The target is a PBP domain-containing protein from Acidobacteriota: MACSSRRPSPSKDAMARPATFCLRFAMAVITLAGATLSFAQTAQDVAVIVHPKNTVDNLTMADLAKIFRGERQYWRSNLPVLVLLRSSGSHEREVLLRNVFHMTESEYKQYWVSKIMRAEATSPPTDLYSNGMAKEGVASIPGSIACISAADLRPGVKVVRINGHLPGEPGYPLH

The starting design is a 63-residue minibinder: SEEEELENYLRMVQKYLEKGDFINANKYFLKYLKALERFGIEFDAEKLYSEFLKLVRIYQAMQ

Predicted complex (target, then binder):
Amino acid sequence: MACSSRRPSPSKDAMARPATFCLRFAMAVITLAGATLSFAQTAQDVAVIVHPKNTVDNLTMADLAKIFRGERQYWRSNLPVLVLLRSSGSHEREVLLRNVFHMTESEYKQYWVSKIMRAEATSPPTDLYSNGMAKEGVASIPGSIACISAADLRPGVKVVRINGHLPGEPGYPLH
Amino acid sequence: SEEEELENYLRMVQKYLEKGDFINANKYFLKYLKALERFGIEFDAEKLYSEFLKLVRIYQAMQ
């Protein structure tokens, strides 16, 4: 009566498929998410632009802060500095406030009010509505400086290195 | 004439400022500065543009 070895063939051959599939899927998702994040950060870089005839090639973060605070009023060539600032709420404005000024919008406005009341300035930098206006101003005004998203760069303006880096390079600080 | 071209650019600047069209006001003001340079008229570009942008701010506040 023991002629049939009833060894049930367990469905253990299917045992690894669900777990192996989930592990492979999780690995693929993590890899894709990492690549997507890297590209998104590069697209957020904010370029510093000057007129093509301006000889400046590089600014430190400290030099940039002095220029945008109105503490440095002339280029080394004795050309007057004109700061062209993007309007409140723009990405370019937010990057400057965070990385260069370390101020909120309210603190930034109070900074200029105080500076004007001390007779250290006559007015705050002028706000521009668009990156297009900023590019047009910089392309036309030899002493002008502005910040625009790197994605909006076009020929006709000069991009300045910040701490030795261009937008999109490792170590670029304005994003 | 040179005078007519310059006057036309400033007229267009005023027209667009009054309309609240600051993009076109800016374009025509920069055309005016470029015409001054082309005609060999000396000017302080940074000062003139700064004064124009102060005027833009005044018109924005009236919107």

At the outset, the binder's helix 2 lies against target Y129, M133, E136 and S140, the last three on a target helix. Binder helix 3 reaches the target's strand residues L82, L84 and T126 and the loop around I141. All structures here are computed, and each change's effect is deduced from how a model rates the predicted interface, not from measurement. Every round alters the current lead, initially the starting design.

## Round 1: L53M

Binder L53 rests against target T126. Is L53M likely to harm binding? Yes, the predicted harm is large, and the model cannot place the variant reliably. The longer, more flexible methionine may fit this spot less well than branched leucine.

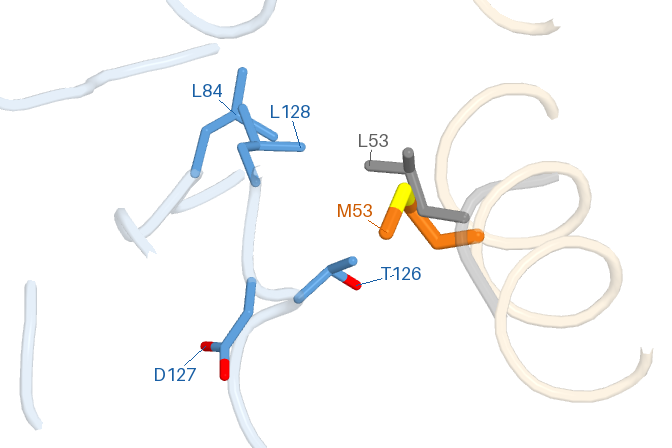
L53M on the earlier pose, with the old side chain gray, the new one orange, and target L84, T126, D127 and L128 blue. In every panel, a dashed line is a polar contact in that particular model; only those that persist from model to model count as bonds in the text.

## Round 2: F22D+L53M

Binder F22 lies against target Y129, and binder L53 against target T126. Would F22D+L53M bind less well than the current lead? Yes, far less well in the prediction, with no dependable pose. L53M is already damaging alone, so this says little about F22D.

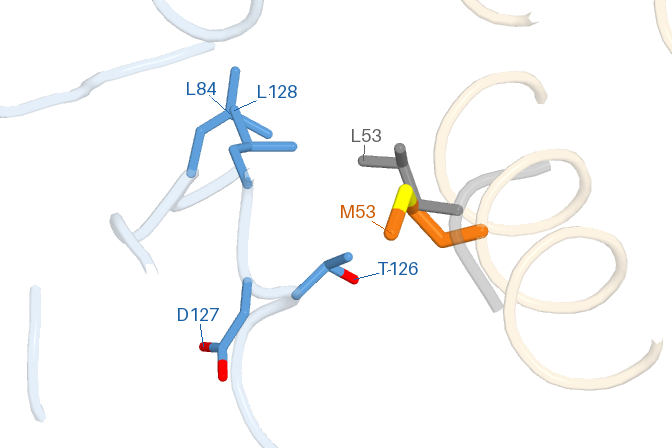
L53M on the earlier pose, near target L84, T126, D127 and L128.

## Round 3: F22E+I23L

Binder F22 and I23 touch target Y129 and M133, respectively. How does F22E+I23L alter recognition of the target? Predicted recognition worsens sharply, and the binder's placement becomes uncertain. Replacing an aromatic contact with a charge may be costly, though I23L could also contribute.

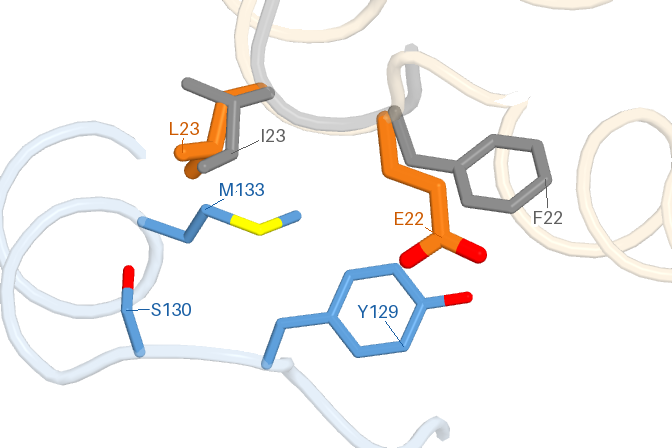
F22E+I23L on the earlier pose, beside target Y129, S130 and M133.

## Round 4: E46Q

Binder E46, on helix 3, meets target I141 and G143 and hydrogen-bonds to the latter's backbone. Could you say whether E46Q is favourable? Yes, it is predicted to help, and the variant becomes the current lead.

Q46 hydrogen-bonds to the backbone of target P80 and P142 and leans on P80. Elsewhere, binder I23 reaches target S130, binder Q60 bonds to the backbone of target D127, and binder Y49 leaves target L82. Unlike a charged glutamate, glutamine can donate hydrogen bonds, which probably suits the backbone carbonyls here.

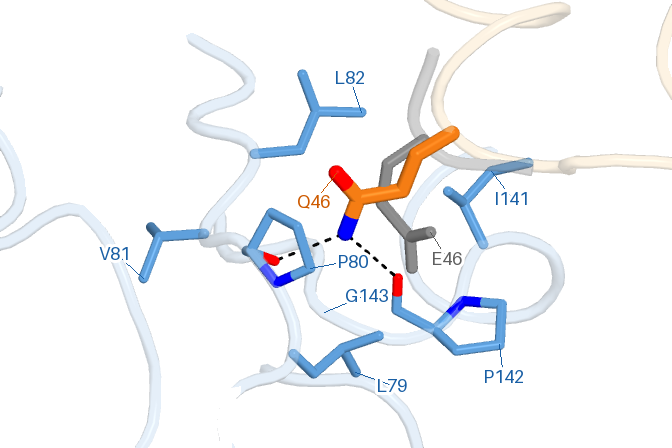
E46Q among target P80, L82, I141, P142 and G143.

## Round 5: F22L+K54R

Binder F22 sits against target Y129, while binder K54 only grazes target T126. Does F22L+K54R send binding up, down, or leave it flat? Far down, by the model's estimate, with no reliable pose. Losing the aromatic ring is a plausible cause, but neither change is tested alone.

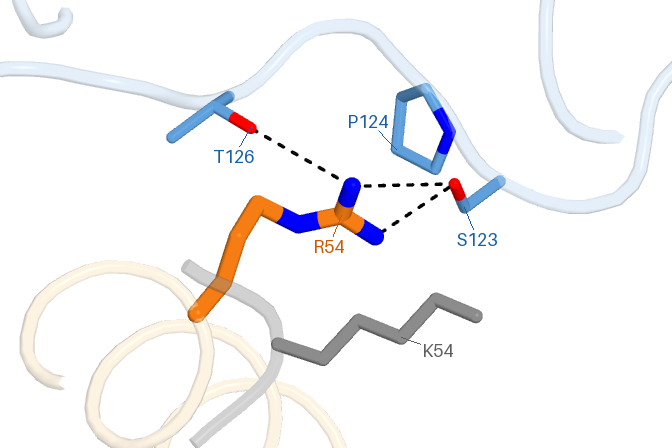
K54R near target S123, P124 and T126.

## Round 6: A45L

Binder A45 brushes target I141 and P142. Is A45L likely to be harmful? Yes, binding is expected to suffer greatly, and no clear placement emerges. There may be too little room for leucine beside this target loop.

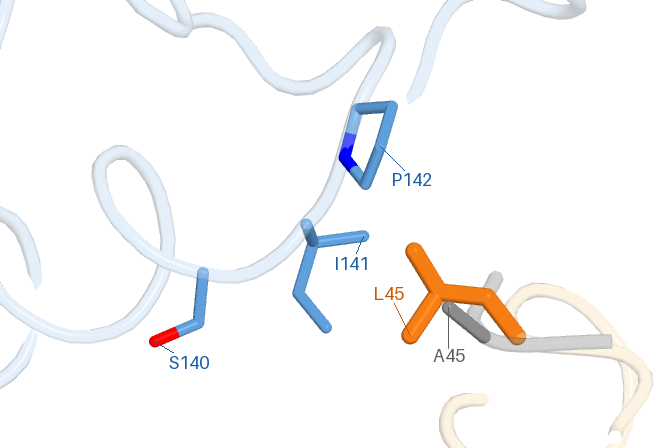
A45L on the earlier pose, beside target S140, I141 and P142.

## Round 7: Y49S

Binder Y49 nestles against target L84, G137 and I141. Would Y49S bind less well than the current lead? Yes, modelled binding is much weaker, and the pose is unsettled. Serine is probably too small and polar to cover this nonpolar patch.

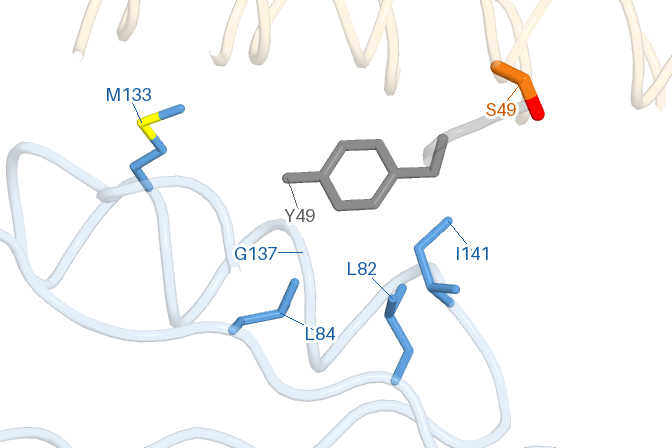
Y49S on the earlier pose, facing target L84, M133, G137 and I141.

## Round 8: V56Q+Q60Y

Binder V56 skims target T126. Binder Q60 lies against target Y129, hydrogen-bonding to it and to the backbone of target D127. What does V56Q+Q60Y do to recognition? Computed recognition becomes far worse, leaving no trustworthy pose. A bulky tyrosine may be unable to reproduce the glutamine's bonds, although V56Q cannot be ruled out.

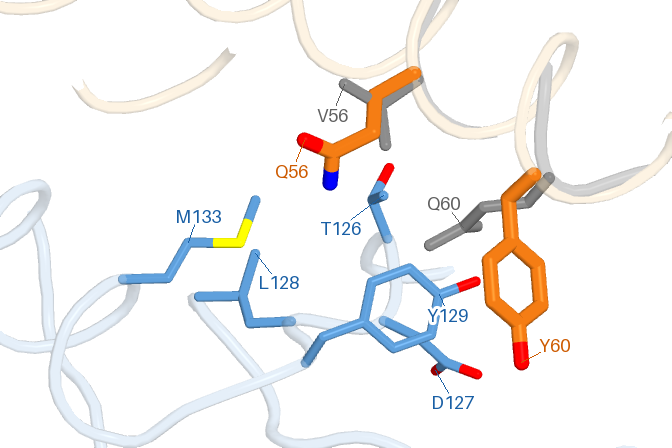
V56Q+Q60Y on the earlier pose, near target T126, D127 and Y129.

## Round 9: Q46A

Binder Q46 touches target P80 and bonds to the backbone of target P80 and P142. Is Q46A a favourable change? No, it is predicted to be strongly unfavourable, and the binder has no firm placement. Alanine lacks both the reach and the amide, which suggests those contacts help anchor the binder.

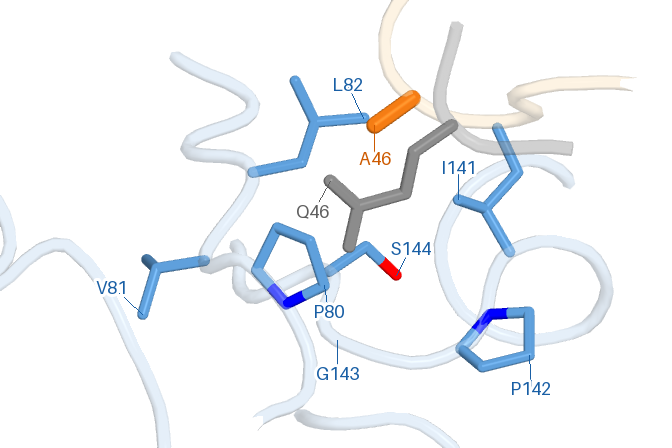
Q46A near target P80, L82, P142 and G143.

## Round 10: K27Y+L53S

Binder K27 now makes only glancing contact with target E136. Binder L53 presses against target T126, with a backbone hydrogen bond as well. Up, down, or flat: where does K27Y+L53S take binding? Steeply down in the prediction, with no convincing pose. Lost leucine packing would fit the sensitivity seen with L53M, but K27Y may share the blame.

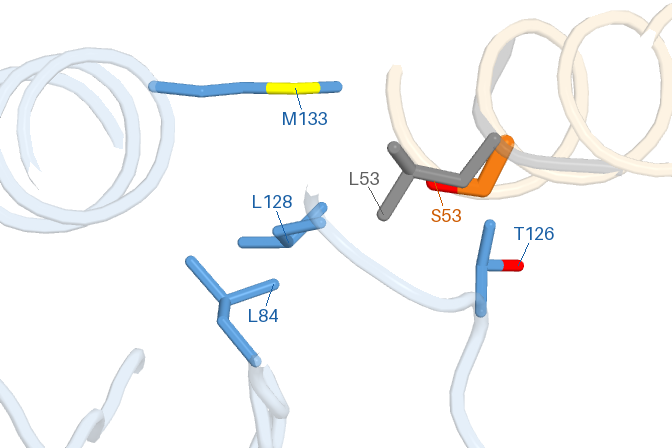
L53S on the earlier pose, near target L84, T126, L128 and M133.

## Round 11: Q60H+M62R

Binder Q60 bonds to target D127 and Y129, while binder M62 has no lasting target contact. Is Q60H+M62R likely to harm binding? No, a benefit is predicted, and both changes join E46Q in the current lead.

The binder shifts on the target. H60 now rests on target P142, R62 finds no consistent partner, and binder F22 leaves target Y129. Binder Q46 moves to the target helix around M133. The gain may come from this new seating as a whole, and neither change can be credited separately.

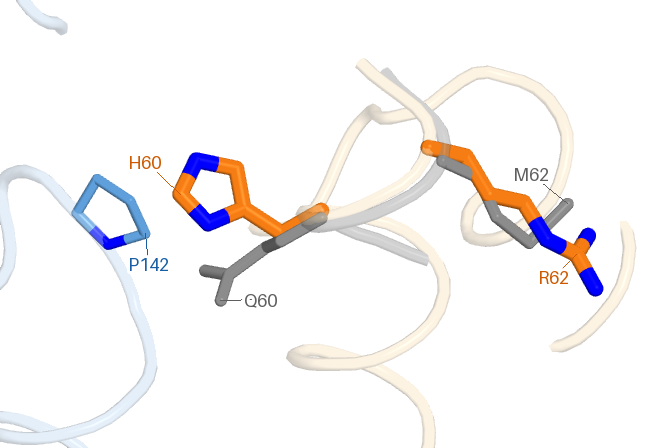
Q60H+M62R, with the old binder laid onto the new pose and target P142 drawn.

## Round 12: Q46K

Binder Q46 now fits against target G132 and M133, hydrogen-bonding to target S130, E136 and the M133 backbone. Would Q46K bind less well than the current lead? Yes, it is expected to bind far less well, and its position is uncertain. Lysine might seem a good partner for E136, but it probably cannot replace an amide that both donates and accepts hydrogen bonds.

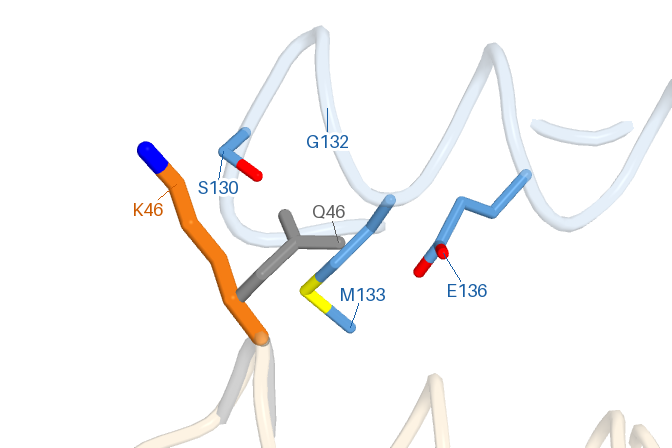
Q46K on the earlier pose, beside target S130, G132, M133 and E136.

## Round 13: V56L+R57K

Binder V56 lightly touches target S140 and I141, and binder R57 hydrogen-bonds to S140. How does V56L+R57K affect recognition? Modelled recognition deteriorates greatly, with no dependable placement. Lysine keeps the charge but may miss arginine's bond, or the larger leucine may crowd the interface.

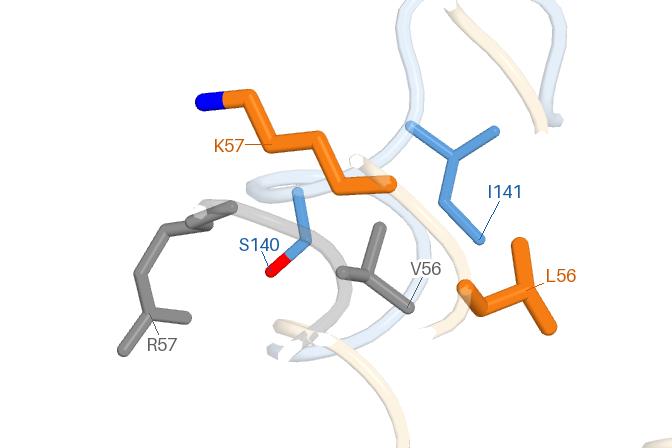
V56L+R57K beside target S140 and I141.

## Round 14: Y49L

In the shifted pose, binder Y49 covers target M133 and G137. Would you call Y49L favourable? No, the prediction is highly unfavourable and offers no reliable pose. With serine also faring badly in the earlier pose, the broad ring probably matters: it can fill the space over a glycine in a way that smaller side chains may not.

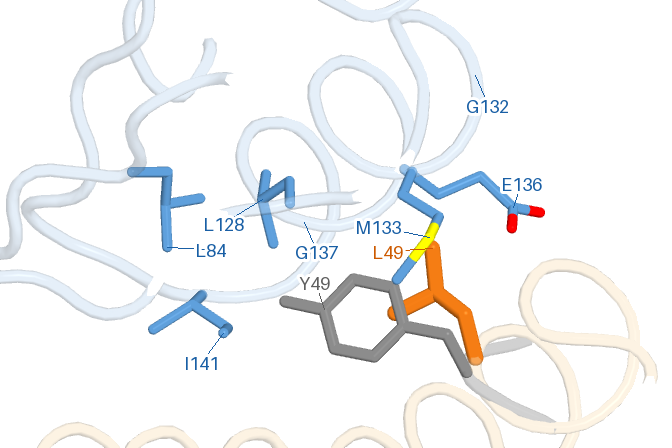
Y49L on the earlier design's pose, facing target M133, E136, G137 and I141.

## Round 15: I23V+K31R

Binder I23 now lies against target P80 and L82, while binder K31 has no regular target partner. Is binding up, down, or flat with I23V+K31R? Up, as predicted by the model, and both changes enter the current lead.

V23 keeps only the contact with target L82, and R31 just grazes target S123. The smaller valine may let helix 2 settle more comfortably, but the contacts do not clearly explain the gain or assign it to either change.

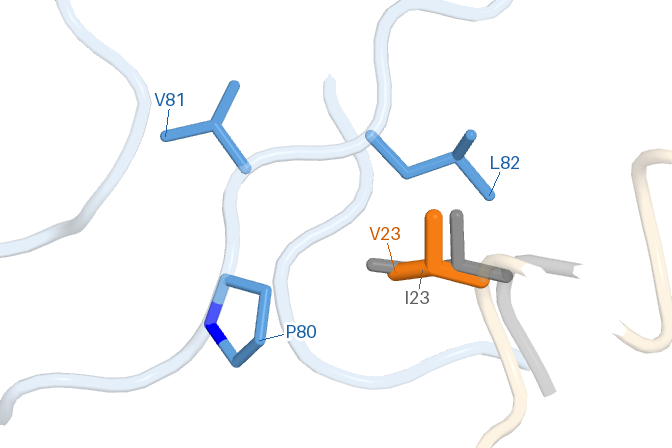
I23V beside target P80, V81 and L82.

## Round 16: Q46K

Binder Q46 retains its contacts with target S130, G132, M133 and E136. Is Q46K likely to be harmful in this updated lead? Yes, the computed loss is again large, with no clear pose. The helix 2 changes apparently do not relieve the dependence on glutamine.

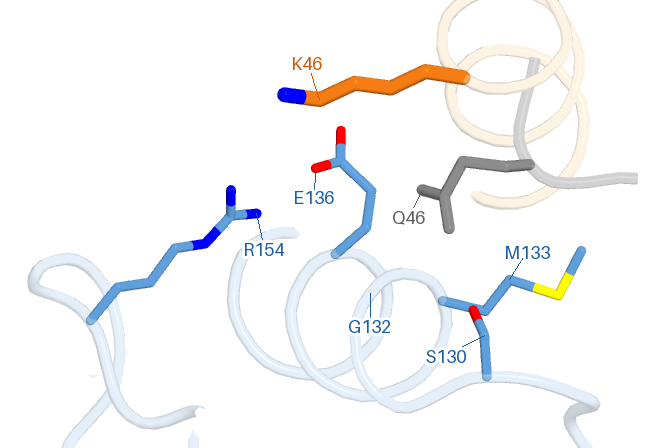
Q46K near target S130, G132, M133, E136 and R154.

## Round 17: Q46K+S50I

Binder Q46 hydrogen-bonds to target S130, M133 and E136, and binder S50 also bonds to E136. Would Q46K+S50I bind less well than the current lead? Yes, predicted binding is far weaker.

K46 still lies against target G132 and M133, and I50 against target E136, but the hydrogen bonds from both positions vanish. Packing alone seems unable to satisfy this polar patch. Since Q46K is damaging by itself, the cost of S50I remains unknown.

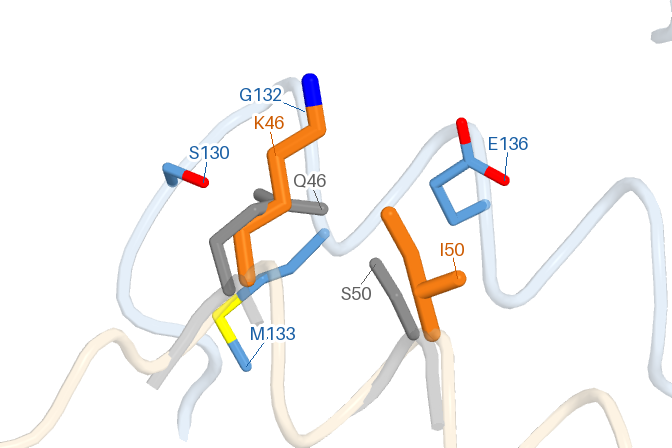
Q46K+S50I beside target S130, G132, M133 and E136.

## Round 18: L30M

Binder L30, on helix 2, rests on target T126 and L128. How does L30M alter recognition? Predicted recognition improves, and the variant becomes the current lead.

M30 keeps those partners and extends to target Y129 and M133, although binder K34 loses contact with target T126. Methionine's longer, flexible chain probably helps bridge the target's strand and helix. The same swap hurts at binder position 53 in the starting pose, so its value appears to depend on the surroundings.

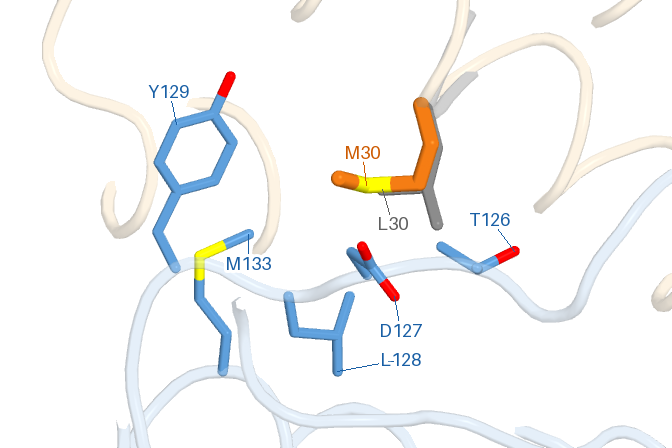
L30M among target T126, L128, Y129 and M133.

## What the predictions favour

The best design carries I23V+L30M+K31R+E46Q+Q60H+M62R: SEEEELENYLRMVQKYLEKGDFVNANKYFMRYLKALERFGIEFDAQKLYSEFLKLVRIYHARQ

It is predicted to bind far better than the starting design, with a confidently modelled interface.

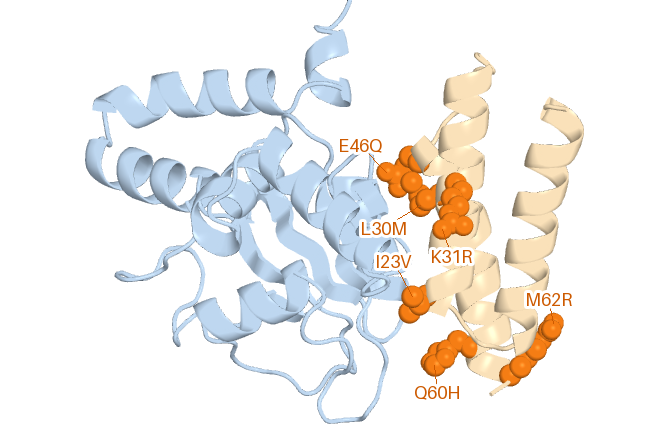
The final complex, with the target pale blue, the binder pale orange and the changed side chains as orange spheres.

The predictions favour nonpolar packing bordered by well-placed hydrogen bonds. At the centre, binder Y49 spreads an aromatic ring over target M133 and G137, binder L53 fits against target E136, G137, S140 and I141, and flexible binder M30 spans from target T126 to M133. A compact V23 on the binder meets target L82, and a small A45 sits against target Y129 and M133.

The best-supported polar anchor is the neutral amide of binder Q46, bonded to target S130, E136 and the M133 backbone. Binder S50, R57 and E37 add bonds to target E136, S140 and Y129, respectively. Binder N26, K34 and H60 extend the packing, though no round isolates these supporting positions.

The predictions argue against alanine or lysine at binder position 46 and against removing the ring at 49. In the earlier pose, they also reject leucine at 45 and methionine at 53. Even a mild-looking pair such as V56L+R57K can be costly, so the favoured approach is to preserve the shape and hydrogen bonding of helix 3's contact face while fitting helix 2's nonpolar side chains to the neighbouring surface.